# Shaping a minibinder against an acyl carrier protein

The target is an acyl carrier protein from Streptococcaceae: MYDTQKIEGIRQIFITNGINIEYGEEDKIIDLDSLNFLSIMIDLEDFLGVALDDNEALFSLDYDTVTFNKILNCIESYIK

The starting design is a 93-residue minibinder: NKEKEKREESADDKLSEYEKLLLRAAKEEKDGNPRVNFNIIFFIGDILEEVKNDEAALERAIELLRKRKKRRNSEIFQGFLEILENILEELKQ

Predicted complex (target, then binder):
């Protein structure tokens, strides 16, 4: 089970970057492109206090199928 | 492969800044310091295609990378930032 406080902070990062994550829609495909992904990744690094530029799972995501939960799974070691 | 190598040598002085970034990353790996994640280099290429003709997007990418650069000394992102700054300078002429 993930830390609820961290999940809410990450949801706000997505919302601030223009991607609304409604409750119950965490498995909905989101409108991610390279630029808003860059912005979100940098905000995540700041929020979590870690570097993410060596996270192969994050940089292997397929934007056509990416969801909020898939991104959480890529960083789960930092949010458990 | 020798014909391909010949063509690449004769085109060396025309390498794009992105290709120079790739070559630098490959040299770092060859030098036994494999900090390079090639997926991140391909991601950089995707951003370059997205922003190269859009000044507002270009300025936003530069702002994001300047913020990250000060926190983290990433040579790959340093090279990326320099590419974006050069493109922006050319667009503003």
């Amino acid at each position: 089970m993930y830390d609820t406080q961290k999940i809410e902070g990450i949801r706000q990062i997505f919302i601030t970057n223009g991607i609304n994550i409604e409750y119950g829609e965490e498995d909905k495909i989101i409108d991610l492109d390279s630029l808003n992904f860059l912005s979100i990744m940098i905000d995540l690094e700041d929020f979590l206090g870690v570097a993410l530029d060596d996270n192969e799972a994050l940089f292997s995501l397929d934007y056509d199928t990416v969801t909020f939960n898939k991104i959480l799974n890529c960083i789960e070691s930092y949010i458990k | 492969n020798k014909e391909k190598e010949k063509r690449e040598e004769s085109a060396d002085d025309k390498l794009s800044e992105y290709e120079k970034l790739l070559l630098r990353a490959a040299k770092e790996e060859k030098d036994g310091n494999p900090r390079v994640n090639f997926n991140i280099i391909f991601f950089i290429g995707d951003i370059l295609e997205e922003v190269k003709n859009d000044e507002a997007a270009l300025e936003r990418a530069i702002e994001l990378l300047r913020k990250r650069k000060k926190r983290r000394n990433s040579e790959i992102f340093q090279g990326f930032l320099e590419i974006l700054e050069n493109i922006l300078e050319e667009l503003k002429q």

The site is mostly helical, with hydrophobic target residues (L35, F37, L38, M41, I42, F59) bordered by acidic ones (D33, E45, D46, D53). The binder meets it mainly through its second and third helices and the following loop.

All structures and outcomes here are computational predictions, with no experiment behind them. Each round alters the parent sequence, meaning the best design so far. Residues belong to the binder unless marked as the target's.

## Round 1: F43V, I47Q, K67N

Together, these changes are predicted to diminish binding sharply. In the parent, F43 lies against target S34, F37, L38 and F59, I47 against target S34 and L38, and K67 pairs with target D43. The variant cannot be placed reliably. Lost hydrophobic packing is a plausible cause, but no single change can be blamed.

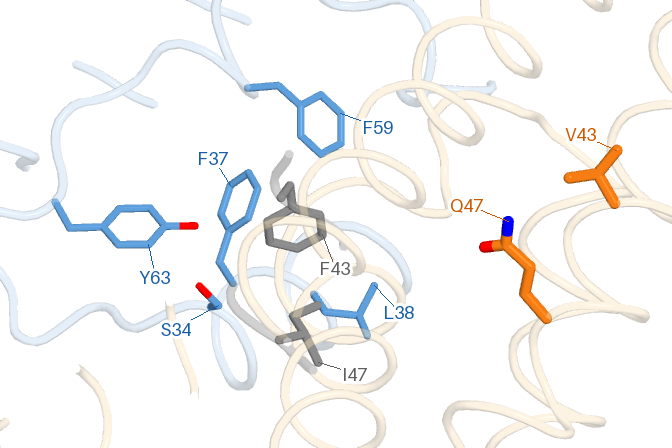
F43V and I47Q overlaid on the parent's pose near target S34, F37, L38 and F59, with old side chains gray, new ones orange and target residues blue. Each close-up shows one of several predicted models, with close polar atoms joined by dashes; the text counts only contacts that most of the models share.

## Round 2: I47P

I47P is far inferior by the score, and again no dependable pose emerges. Proline lacks a backbone amide hydrogen, so it probably distorts helix 2 where isoleucine meets the target.

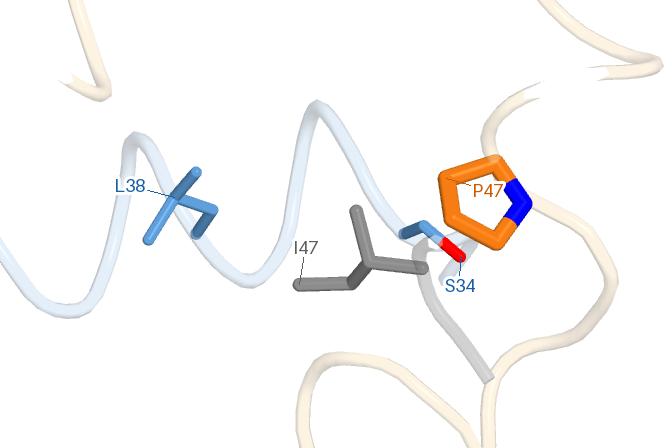
I47P beside target S34 and L38.

## Round 3: R68I

Predicted binding falls with R68I. This loop arginine touches target I42 and forms salt bridges with target E45 and D53. Isoleucine keeps I42 and adds target L38, but cannot pair with acids, and the binder shifts. The extra packing apparently does not replace the charge.

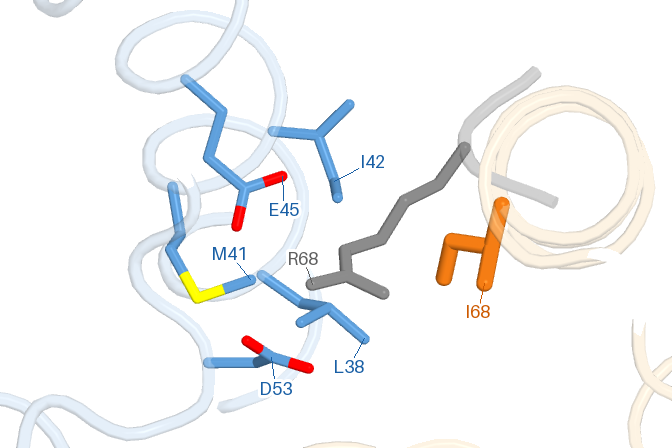
R68I among target L38, I42, E45 and D53.

## Round 4: I47H

The score drops steeply for I47H, which yields no trustworthy pose. A bulky, polar ring seems a poor substitute for isoleucine against target S34 and L38.

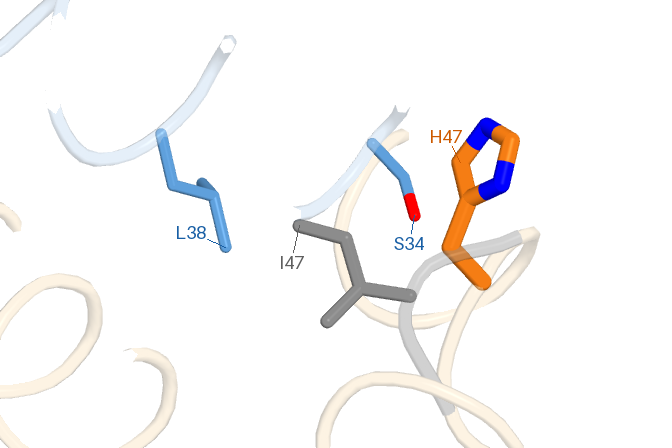
I47H next to target S34 and L38.

## Round 5: I40L, L64K, R72M

This combination leaves the score essentially level, so the parent stays. L40 preserves the contacts with target D53 and F59. In helix 3, K64 gives up target L38 but hydrogen-bonds to target S39 and pairs with target D43. M72 extends the loop's contact from target A51 to target E45, G49 and V50. Gains and losses may cancel.

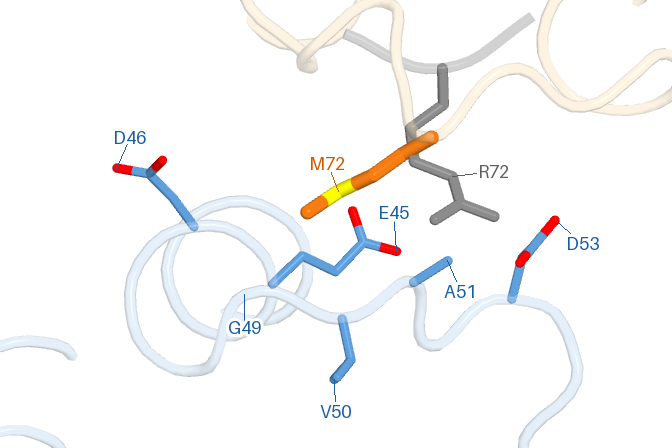
R72M near target E45, G49, V50 and A51.

## Round 6: F77I

F77I is inferior by the score. From helix 4, phenylalanine reaches target M41, whereas the shorter isoleucine makes no lasting contact. New contacts at E50 and L64 do not appear to compensate.

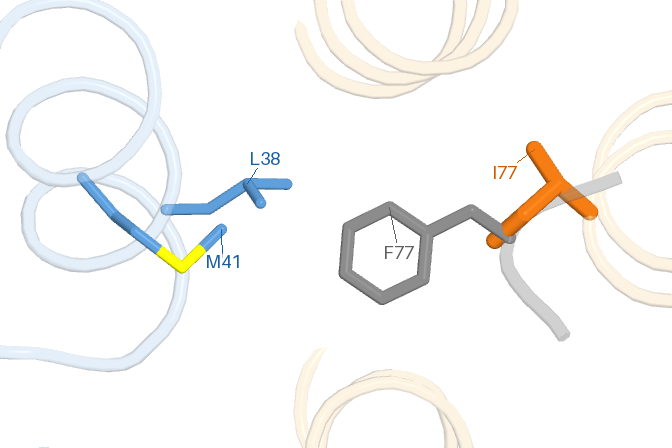
F77I with target L38 and M41.

## Round 7: R72Y

R72Y is predicted to diminish binding. Tyrosine rests on target D53 instead of A51, and F77 loses target M41. Since methionine was tolerated here alongside other changes, the rigid ring may matter more than the missing charge.

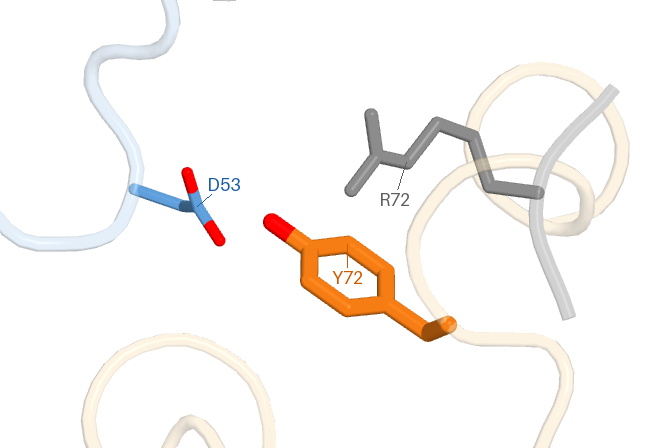
R72Y near target D53, with the old binder overlaid on the new pose.

## Round 8: E50Q

E50Q is superior by the score and becomes the parent sequence. Glutamate in helix 2 sat near target D33, one negative charge facing another. Glutamine is similar in size but neutral: it hydrogen-bonds to D33 and the backbone of target L35, and also packs against L35. Turning repulsion into hydrogen bonding likely explains the gain.

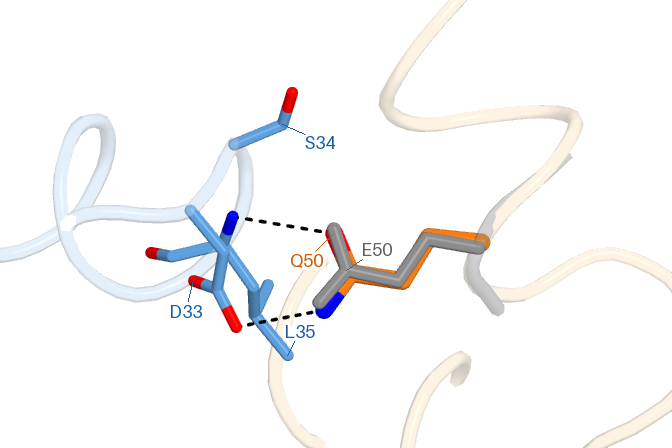
E50Q facing target D33, S34 and L35.

## Round 9: I40D, L65M, R68A

These changes bring a large predicted loss of binding. D40 replaces packing on target D53 and F59 with a negative charge beside D53. M65 only grazes target L38, which leucine contacted, and A68 forfeits the salt bridges to target E45 and D53. Both charge changes look unfavorable, though their effects cannot be separated.

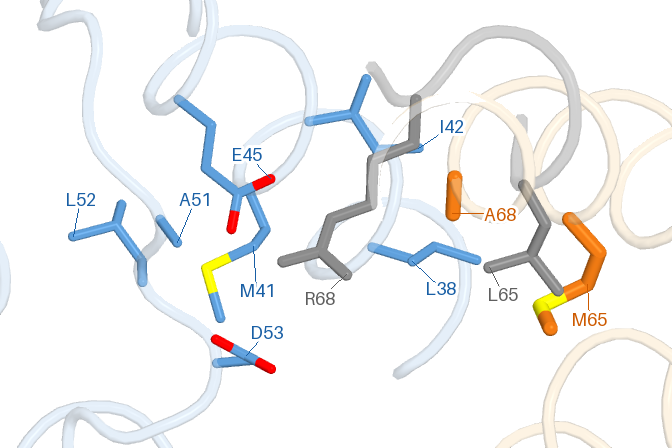
R68A and L65M near target L38, I42, E45 and D53.

## Round 10: F77H

The score hardly moves with F77H, and it is not kept. F77, which touches target D53 in this parent, gives way to a histidine with no stable contact. K70 meanwhile gains target E45, G49 and V50, perhaps offsetting the loss.

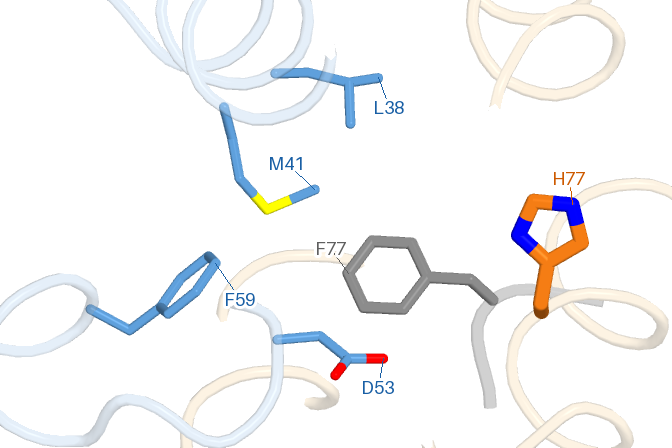
F77H with target M41, D53 and F59.

## Round 11: I47V

I47V is predicted to boost binding and is carried forward. Valine keeps target S34 but no longer reaches target L38. Elsewhere, V51 meets target L35, and R72 touches target E45 and pairs with target D46. A smaller nonpolar side chain may let the binder settle better, without the backbone distortion of proline or the bulk of histidine.

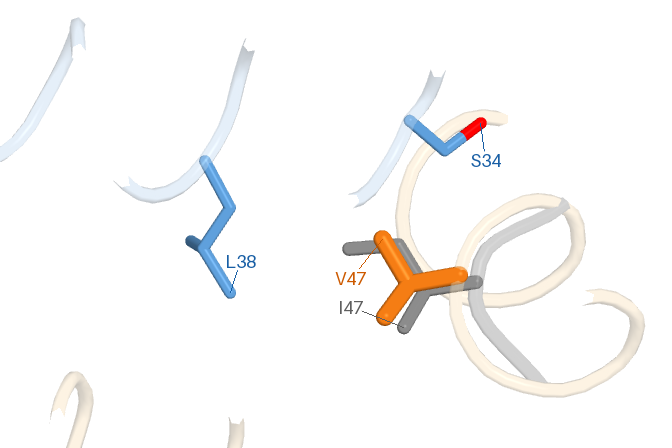
I47V beside target S34 and L38.

## Round 12: F43Y

F43Y scores about the same, leaving the parent in place. Tyrosine retains phenylalanine's packing and adds hydrogen bonds to the backbone of target S34 and L38, while V51 loses target L35. The shared aromatic ring is probably what counts.

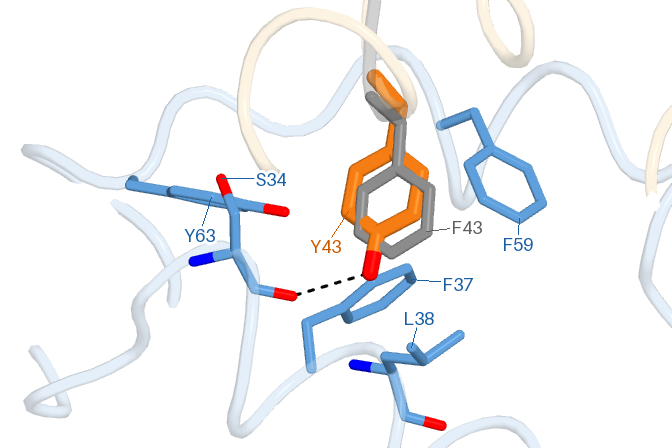
F43Y among target S34, F37, L38 and F59.

## Round 13: V36L

V36L makes no clear difference to the score and is set aside. In helix 2, valine touches target D54 and E56, while leucine has no consistent partner, suggesting that these contacts contribute little.

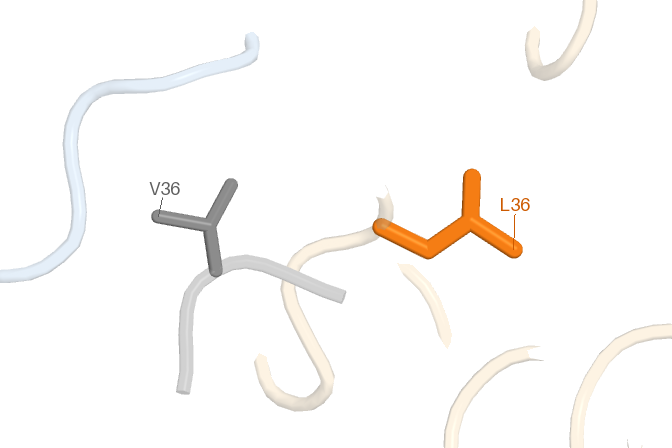
V36L, with the old binder overlaid on the new pose and no target residue close enough to draw.

## Round 14: S16K, I40K, R68A

By the score, this variant is inferior. Position 16, in helix 1, has no steady hold on the target before or after. K40 keeps isoleucine's packing and adds a salt bridge and backbone hydrogen bond to target D53. A68 loses the bridges to target E45 and D53, making it the likeliest liability given round 3.

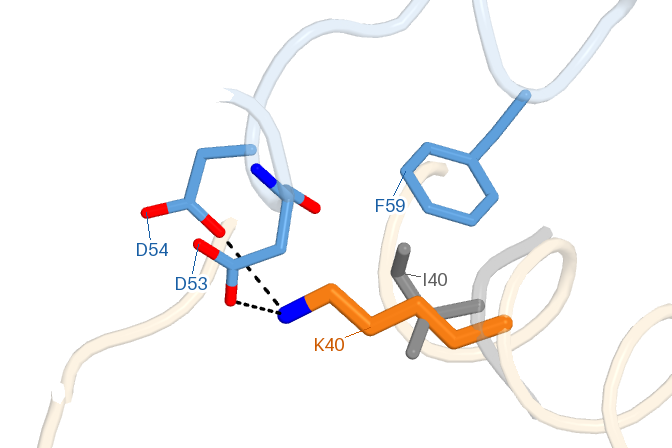
I40K near target D53, D54 and F59.

## Round 15: A57K

Predicted binding is essentially unchanged by A57K, so alanine stays. Lysine reaches from helix 3 to lie against target L35, which alanine only brushes. That added contact brings no evident benefit.

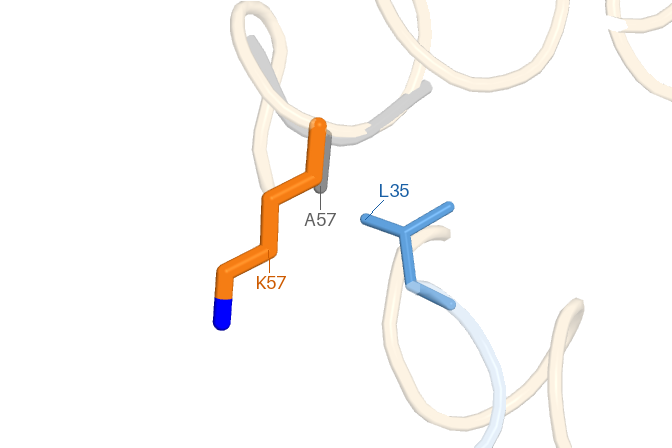
A57K beside target L35.

## Round 16: N39L, I40K, R60F

This trio is superior by the score and is kept. L39, in helix 2, gives up a hydrogen bond to target S60 but still contacts target F59. K40 again engages target D53, now with R68 intact. F60, in helix 3, trades a hydrogen bond to target S39 for packing against target L35 and S39. Charge pairing and nonpolar coverage may both help, but no change is isolated.

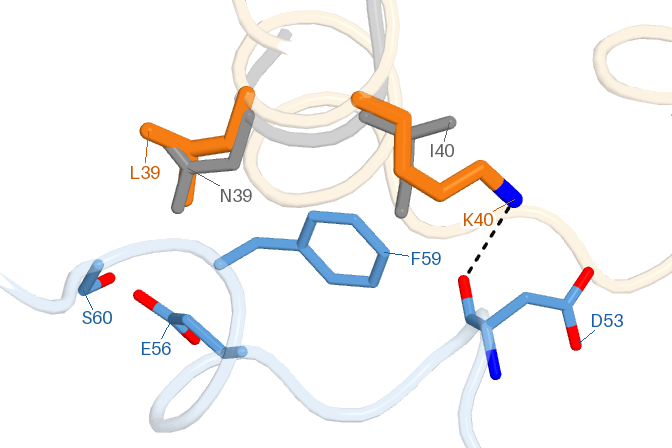
I40K and N39L near target D53, E56, F59 and S60.

## What this target wants

The best design carries N39L, I40K, I47V, E50Q and R60F. It is far superior to the start by the score, with a confidently modelled interface.

Its sequence is: NKEKEKREESADDKLSEYEKLLLRAAKEEKDGNPRVNFLKIFFIGDVLEQVKNDEAALEFAIELLRKRKKRRNSEIFQGFLEILENILEELKQ

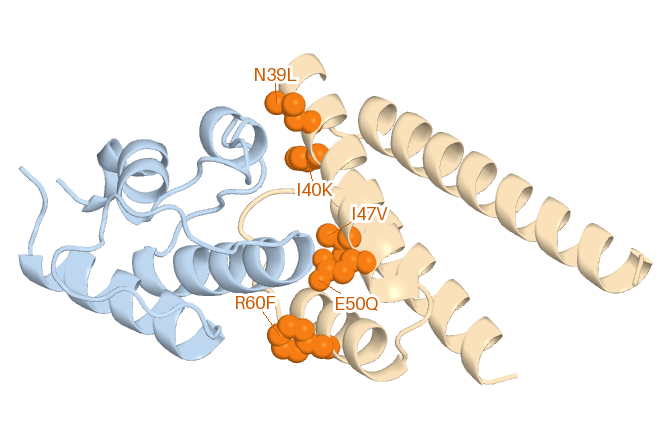
The final complex, with the target pale blue, the binder pale orange and changed side chains as orange spheres.

Over the hydrophobic center, the predictions favor an aromatic ring at 43, against target F37, L38 and F59, and a small nonpolar residue at 47, where valine does best. L39 and F60 suit target F59 and L35 respectively, though they are tested only together with K40. At 77, phenylalanine is preferred to isoleucine, while histidine is tolerated.

Along the acidic border, the predictions favor neutral, hydrogen-bonding glutamine at 50, facing target D33, and arginine at 68, bridging target E45 and D53. Every variant lacking R68 scores lower. Lysine at 40 complements target D53 in the best design.

They disfavor acidic side chains beside target D33 or D53, proline or larger polar residues at 47, and tyrosine at 72. Extra contacts alone do not guarantee better predicted binding.